# A minibinder against a Deinococcus MerR regulator

A tyrosine on one of the target's helices offers a binder both an aromatic face and a hydroxyl group, with a lysine and an arginine close by. The target is a DNA-binding transcriptional regulator of the MerR family from Deinococcus, and the binder is a 91-residue miniprotein. All structures here are predicted, and each outcome comes from comparing modelled interfaces rather than from measurement.

Target sequence: MTPQPAPLPIGHLATETSERVKTLRYWTDLGLLQHDRKASGHRLYPADSAERVQFIRSAQHVGLTLGEIARILGLRAEGHKPCAEVRDELQGHLRAVRQQLAQLQALEAELAGRLAYAHAHPDPECETAGCVYLNLPAP

Starting binder: NLAGLSRSERTRELNLRAFYREFNALMAIIAKLQQQVAELPEAYMAIPDDDDDGDDNPEAKRIVARVKYLLDLIYKYKKMVNAAIDRYEAQ

Structure prediction before any mutation:
């Protein structure tokens, strides 16, 4: 028989998730973690808060900002399943990464071409305006 | 030479250059904003602990408000990046 998990104080949540207490408080203040407001003033976190902490960490690892994570978690609190929003954010991130990769690939090809030319022309004629390795002739 | 380049090839090249100019400018803005956000957790962590709940610490509230503002701004610029990609791909 498994007892129902009780709400956790922040120190127990920190231990369970291997996070600093101050980090969990920061995420709480940002609205990523929910807590009960007891009359005593102590914060108690729902038993499933460790899963939410792991979600936050996983989302940060793939490049989502805390703002994007907060939006996704807000949709979950409204009873919506946030899969479409997560997919859209991941798609946007991937599209931007693909553009950065394309630029690096073009740079790699340009550098390789300049080096091949330099190896074939080790003693170029000097020009007062610059170096031929930086201004290759048009094919 | 330039005379060998068709009008459509020249237009395509100019469109590509304009896209990457906009894309790189937006990405640079995002990177600067992310750096500013990255500095704020240290400022938050440096606030002296008073026995935990610090619920109404005005410095903590100011930092959190600034982080929320910067995160919203990053989100808006990221949407602008994707809109720029959409416009370029529609060409």
């Amino acid at each position: 028989m498994t007892p129902q998990p009780a709400p956790l104080p922040i120190g127990h949540l920190a231990t369970e998730t291997s996070e600093r207490v101050k980090t969990l408080r920061y995420w709480t203040d940002l609205g990523l973690l929910q807590h009960d407001r007891k009359a005593s003033g102590h914060r108690l976190y729902p038993a499933d808060s460790a899963e939410r902490v792991q979600f936050i960490r996983s989302a940060q690892h793939v490049g989502l900002t805390l703002g994007e994570i907060a939006r996704i978690l807000g949709l979950r609190a409204e009873g919506h399943k946030p899969c479409a929003e997560v997919r859209d954010e991941l798609q946007g991130h991937l599209r931007a990464v693909r553009q950065q990769l394309a630029q690096l690939q073009a740079l790699e090809a340009e550098l390789a071409g300049r080096l091949a030319y330099a190896h074939a022309h080790p003693d170029p004629e000097c020009e007062t305006a610059g170096c031929v390795y930086l201004n290759l002739p048009a094919p | 030479n330039l005379a060998g380049l068709s009008r459509s090839e020249r237009t395509r090249e100019l469109n590509l250059r304009a896209f990457y100019r906009e894309f790189n400018a937006l990405m640079a803005i995002i990177a600067k904003l992310q750096q500013q956000v990255a500095e704020l957790p240290e400022a938050y962590m440096a606030i002296p602990d008073d026995d935990d709940d610090g619920d109404d610490n005005p410095e903590a509230k100011r930092i959190v408000a600034r982080v929320k503002y910067l995160l919203d701004l990053i989100y808006k610029y990221k949407k602008m990046v994707n809109a720029a990609i959409d416009r370029y791909e529609a060409q």

Each round applies its swaps to the working design, the best binder so far. Swaps always refer to binder positions.

## The two helices and the connecting loop

Round 1 combines N24L, V64Q, Y75L and D86Y, and computed binding drops steeply. In the starting binder, Asn24 hydrogen-bonds to the target's Gln103, Val64 lies against its Asp29 and Leu30, Tyr75 rests on its Arg71, and Asp86 pairs with its Arg95. The variant has no reliable pose, so the loss cannot be traced to any one contact.

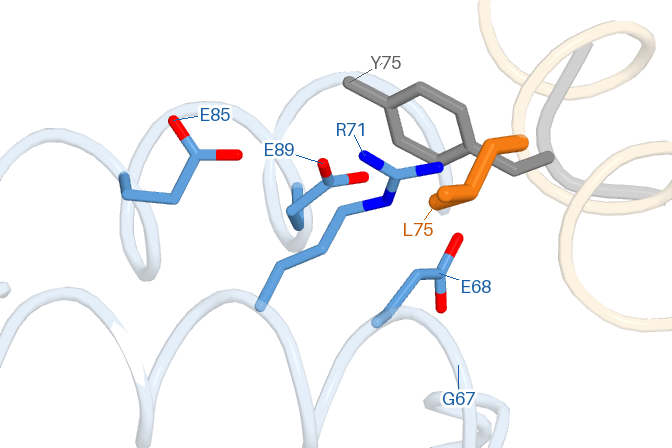
Y75L, laid onto the earlier pose near the target's Glu68 and Arg71, with the old side chain gray, the new one orange and target residues blue. Dashes in these pictures mark polar contacts in a single prediction; the description keeps to bonds found in a majority of the models.

Round 2, with D49S and K68R, is computed to be strongly unfavorable. The binder's Asp49 forms salt bridges with the target's Lys22 and Arg25, while Lys68 leans on the target's Leu30. Serine gives up the complementary charge and arginine brings a bulkier tip. Either could matter, but the model cannot place this variant with confidence.

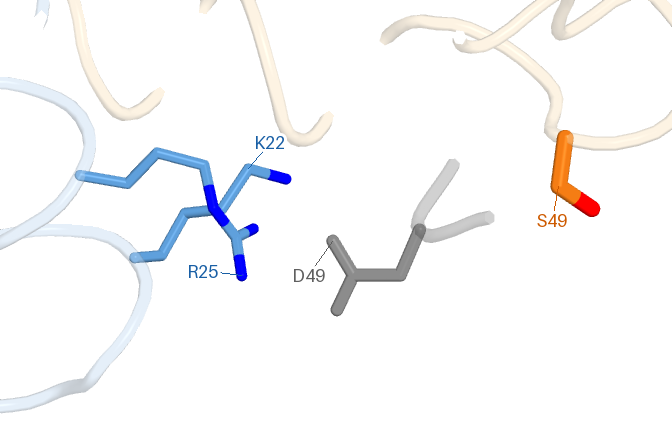
D49S, overlaid on the earlier pose beside the target's Lys22 and Arg25.

In round 3, Q34K, D52Y, K78Q and N82D together outperform the start in silico and become the working design. Loop residue 52, which only grazed the target's Arg25, now packs against it, as suits an aromatic ring beside a flat guanidinium group. Binder residues 34 and 82 make only marginal contact, Gln78 gives up a salt bridge to the target's Glu68, and Tyr44 leaves the target's Lys22. The new ring is a plausible contributor, though it is not tested alone.

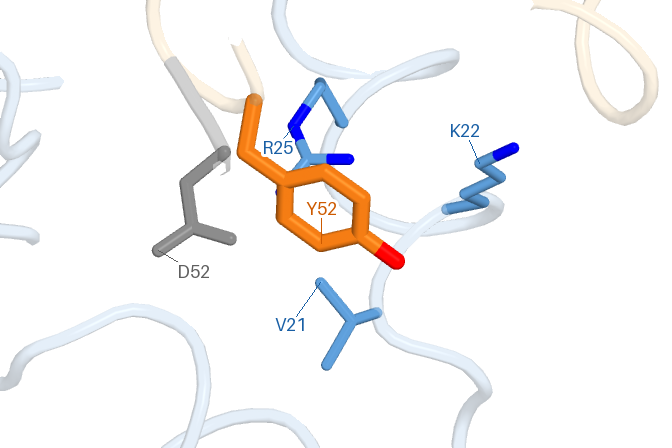
D52Y with the target's Val21, Lys22 and Arg25.

Round 4 introduces Y20W, A46S, D72N and Q78D, and computed binding goes down. On the binder, Trp20 reaches the target's Ala102 and Ala106 but loses the tyrosine's hydrogen bond to Gln99. Asn72 drops the salt bridge to the target's Arg71, and Asp78 sits near the target's Glu68, where like charges probably repel. Ser46, like the alanine, hardly meets the target.

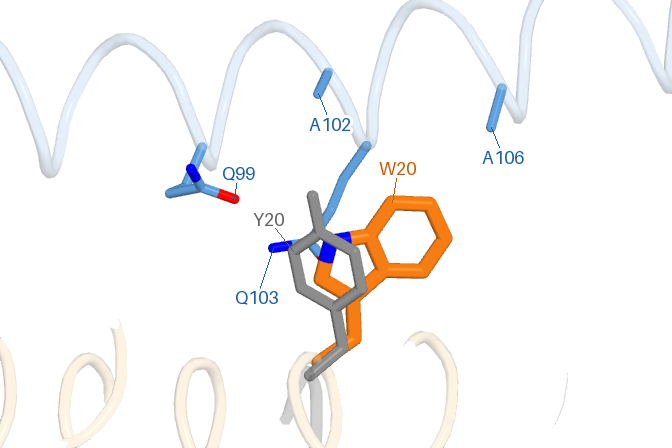
Y20W among the target's Gln99, Ala102, Gln103 and Ala106.

Round 5 pairs F19T with V64K and underperforms badly in silico, leaving no dependable pose. In the working design, Phe19 covers the target's Gln99 and Val64 sits against its Asp29 and Leu30. Both swaps replace nonpolar packing groups with polar ones, a likely cost even though lysine could in principle pair with the aspartate.

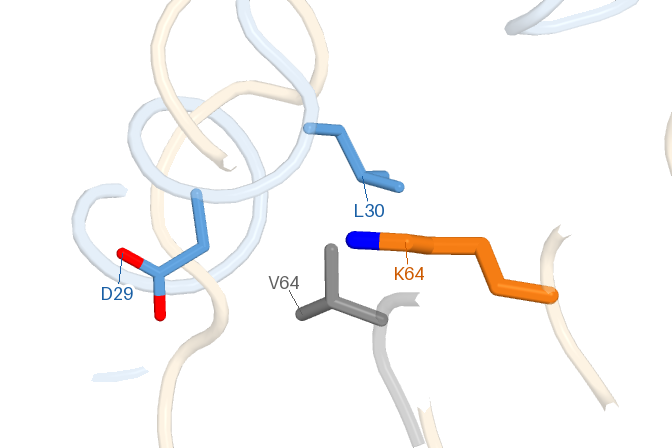
V64K, superimposed on the earlier pose next to the target's Asp29 and Leu30.

With K34R and Y52W in round 6, computed binding holds steady, and the working design stays. The binder's Trp52 keeps the packing on the target's Arg25, adds a backbone hydrogen bond to it and extends to Lys22, while Arg34 remains peripheral. More contact here brings no evident gain.

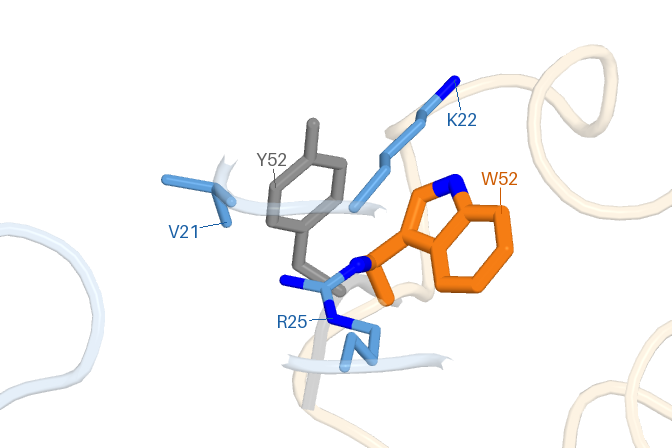
Y52W beside the target's Val21, Lys22 and Arg25.

Round 7 brings F23L, Y52R, D53G and D82E, and computed binding falls sharply. The binder loses the Phe23 ring, which spans the target's Ala96, Gln99 and Gln100, and the Tyr52 ring on the target's Arg25. Its residues 53 and 82 had little contact to lose. A smaller side chain at 23 or repulsion between arginines could be responsible, but no trustworthy pose is available to check.

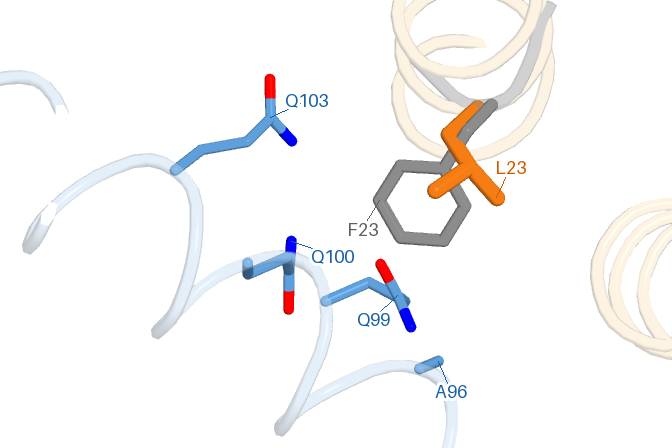
F23L, placed on the earlier pose against the target's Ala96, Gln99, Gln100 and Gln103.

The round 8 set of F23K, D53L, D55L and K79H is computed to be highly unfavorable. The binder's Lys23 makes no lasting contact, and neighboring Phe19 and Tyr20 lose hold of the target's Gln99, suggesting that this patch loosens as a unit. Leu55 trades a salt bridge with the target's Arg43 for packing on Arg37, His79 loses the bridge to the target's Glu89, and Leu53 finds no stable partner.

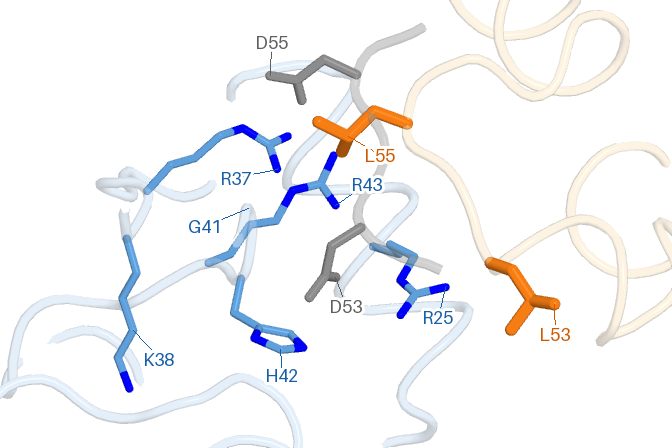
D55L and D53L near the target's Arg37, His42 and Arg43.

## The ends of helix 1 and the length of helix 2

In round 9, L16K and P41E raise computed binding, and both are carried into the working design. The binder's Glu41 still packs on the target's Tyr26 and adds a hydrogen bond that proline's side chain cannot make. Its Tyr44 regains the target's Lys22, although Val67 slips off Tyr26. Residue 16 has no steady target contact in either form, so the contacts point to Glu41, without excluding an indirect effect of Lys16.

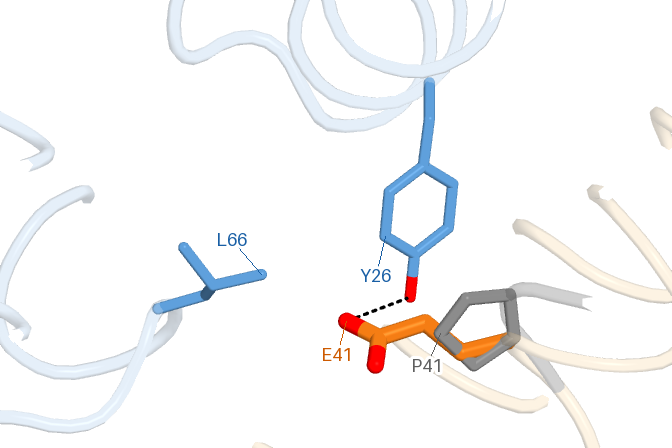
P41E with the target's Tyr26 and Leu66.

Round 10 tests K34E and Y88F and is computed to be neutral, so neither is kept. Binder residue 34 loses its faint touch on the target's Thr65, and residue 88 skims the target's Gln99 with or without a hydroxyl. Both appear to lie at the margin of the site.

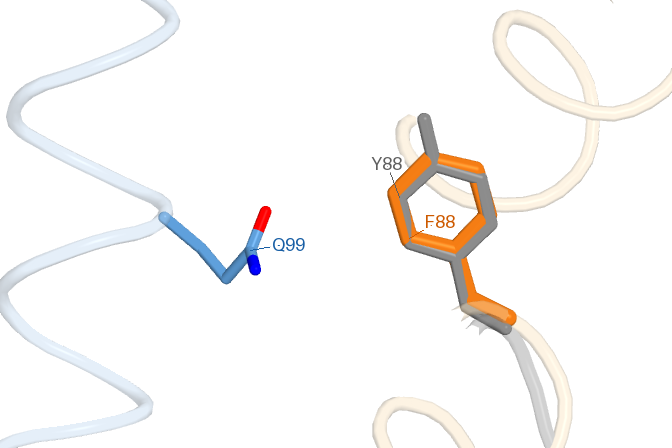
Y88F near the target's Gln99.

N1D and D86G, in round 11, leave computed binding and the working design where they were. The binder's first residue scarcely reached the target to begin with. Gly86 forfeits a salt bridge to the target's Arg95, while the binder's Ile85 gains packing on the target's Ala96. That bridge seems dispensable, perhaps because the binder's Glu89 also pairs with Arg95.

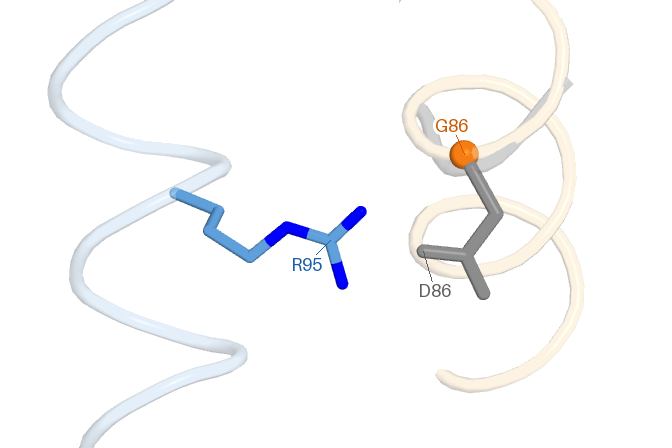
D86G beside the target's Arg95.

Round 12 makes Y20Q, E41R, Y52D and Q78K, performs on a par with the working design in silico, and is not adopted. Binder residues 20 and 41 lose their hydrogen bonds to the target's Gln99 and Tyr26, though Arg41 still packs on that ring. Asp52 and Lys78, both restored from the start, form salt bridges with the target's Arg25 and Glu68, and the binder's Tyr44 and Met45 gain contacts. Gains and losses may cancel.

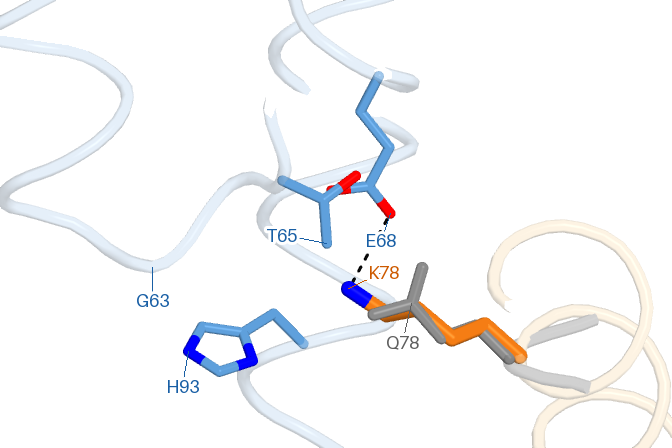
Q78K with the target's Thr65, Glu68 and His93.

Computed binding is again essentially unchanged in round 13, with Y20F, Y75F, I85T and Y88E, and none is retained. The binder's Phe20 and Phe75 lose hydrogen bonds but stay on the target's Gln103 and Arg71, suggesting that the hydroxyls are optional. Thr85 keeps to the target's Arg95 but leaves Gln99, Glu88 makes no steady contact, and the binder's Asp72 gains a salt bridge to Arg71.

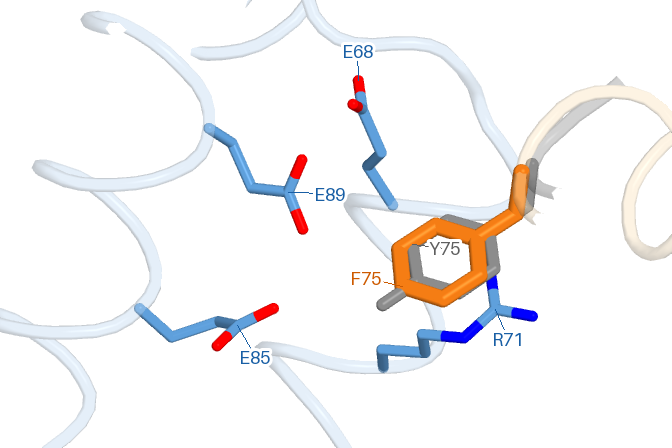
Y75F near the target's Glu68, Arg71, Glu85 and Glu89.

Round 14 couples V64R with I85D, and computed binding goes down by a wide margin. The binder's Arg64 contacts the target's Asp29 but no longer Leu30, while Asp85 stays on the target's Arg95 and hydrogen-bonds to Gln99. Glutamine, lysine and arginine at 64 all accompany large losses, which suggests that Leu30 needs a compact nonpolar partner. None is tried alone, however, and a charge at 85 may also be costly.

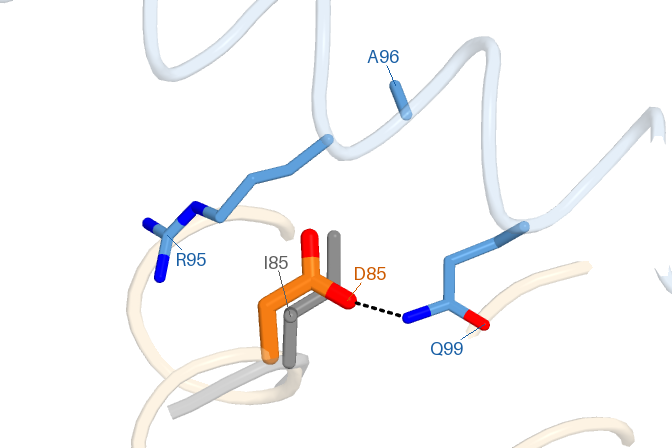
I85D with the target's Arg95, Ala96 and Gln99.

A28G and G54S make no appreciable difference to computed binding in round 15 and are set aside. Binder residue 28 has no stable target contact before or after, and residue 54 only brushes the target's Arg25 in either form.

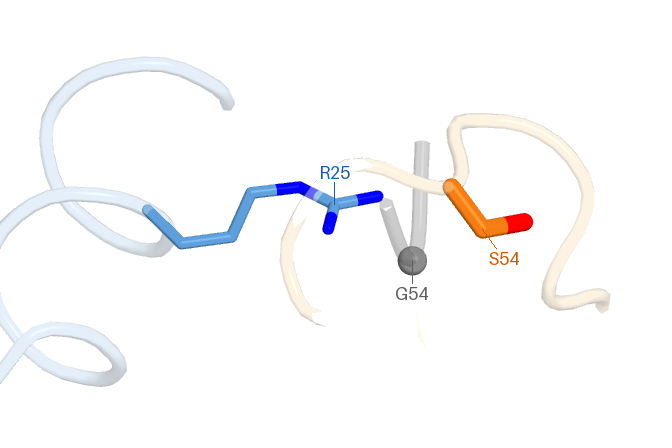
G54S near the target's Arg25.

Round 16, with F23A, I74S, Y88F and E89R, underperforms in silico. The binder's Ala23 fails to reach the patch that phenylalanine covered, and Tyr20 loses its hydrogen bond to the target's Gln99, although Met27 picks up the target's Gln100. Arg89 replaces a salt bridge to the target's Arg95 with a nearby like charge. Binder residues 74 and 88 lose only glancing contacts, so 23 and 89 are the likelier causes.

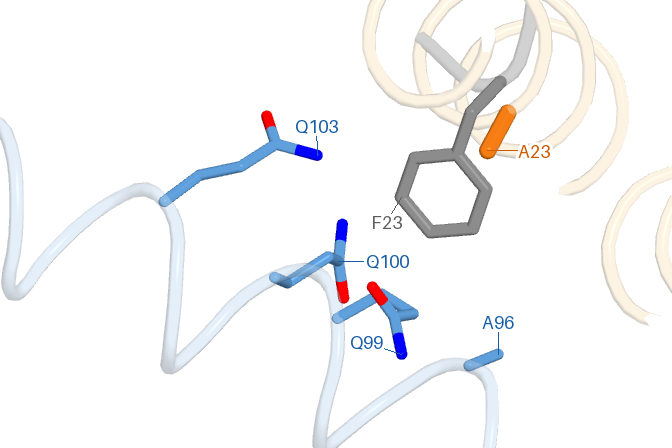
F23A facing the target's Ala96, Gln99, Gln100 and Gln103.

## The resulting interface

The best design is that of round 9, carrying L16K, Q34K, P41E, D52Y, K78Q and N82D. Its predicted binding is far better than that of the start, and its interface is modelled with confidence.

Final binder: NLAGLSRSERTRELNKRAFYREFNALMAIIAKLKQQVAELEEAYMAIPDDDYDGDDNPEAKRIVARVKYLLDLIYKYQKMVDAAIDRYEAQ

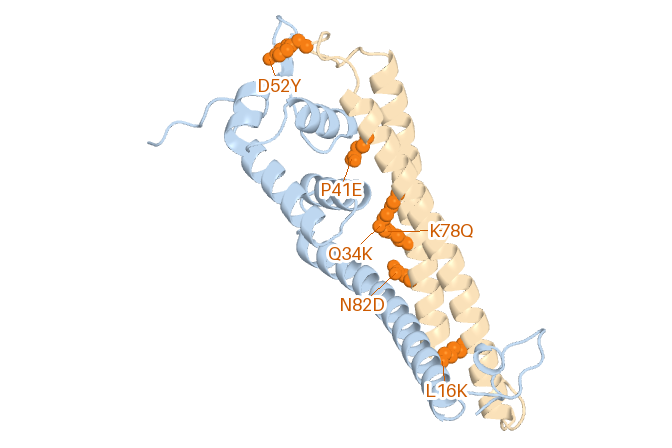
The whole final complex, with the target pale blue, the binder pale orange and side chains that differ from the start as orange spheres.

Since every round changes several residues, the preferences at single positions are inferences. The predictions favor a large aromatic at binder position 23, flanked by Phe19 and a tyrosine or phenylalanine at 20, over the target's Ala96 to Gln103 stretch. They also favor compact, nonpolar Val64 against the target's Leu30. Around the target's Tyr26, the binder's Tyr44 and Met45 supply packing, and position 41 suits a long side chain such as glutamate.

The target's basic residues are best met, in these models, by binder acids: Asp49 for Lys22, Asp55 for Arg37 and Arg43, and Glu89 for Arg95. Arg25 accepts an aromatic or an aspartate at binder position 52, and Arg71 a ring at 75. Binder positions 34, 86 and 88 appear more forgiving. The predictions argue against shrinking or charging position 23, placing long polar side chains at 64, stripping the loop of Asp49 or Asp55, and setting like charges beside the target's Glu68 or Arg95.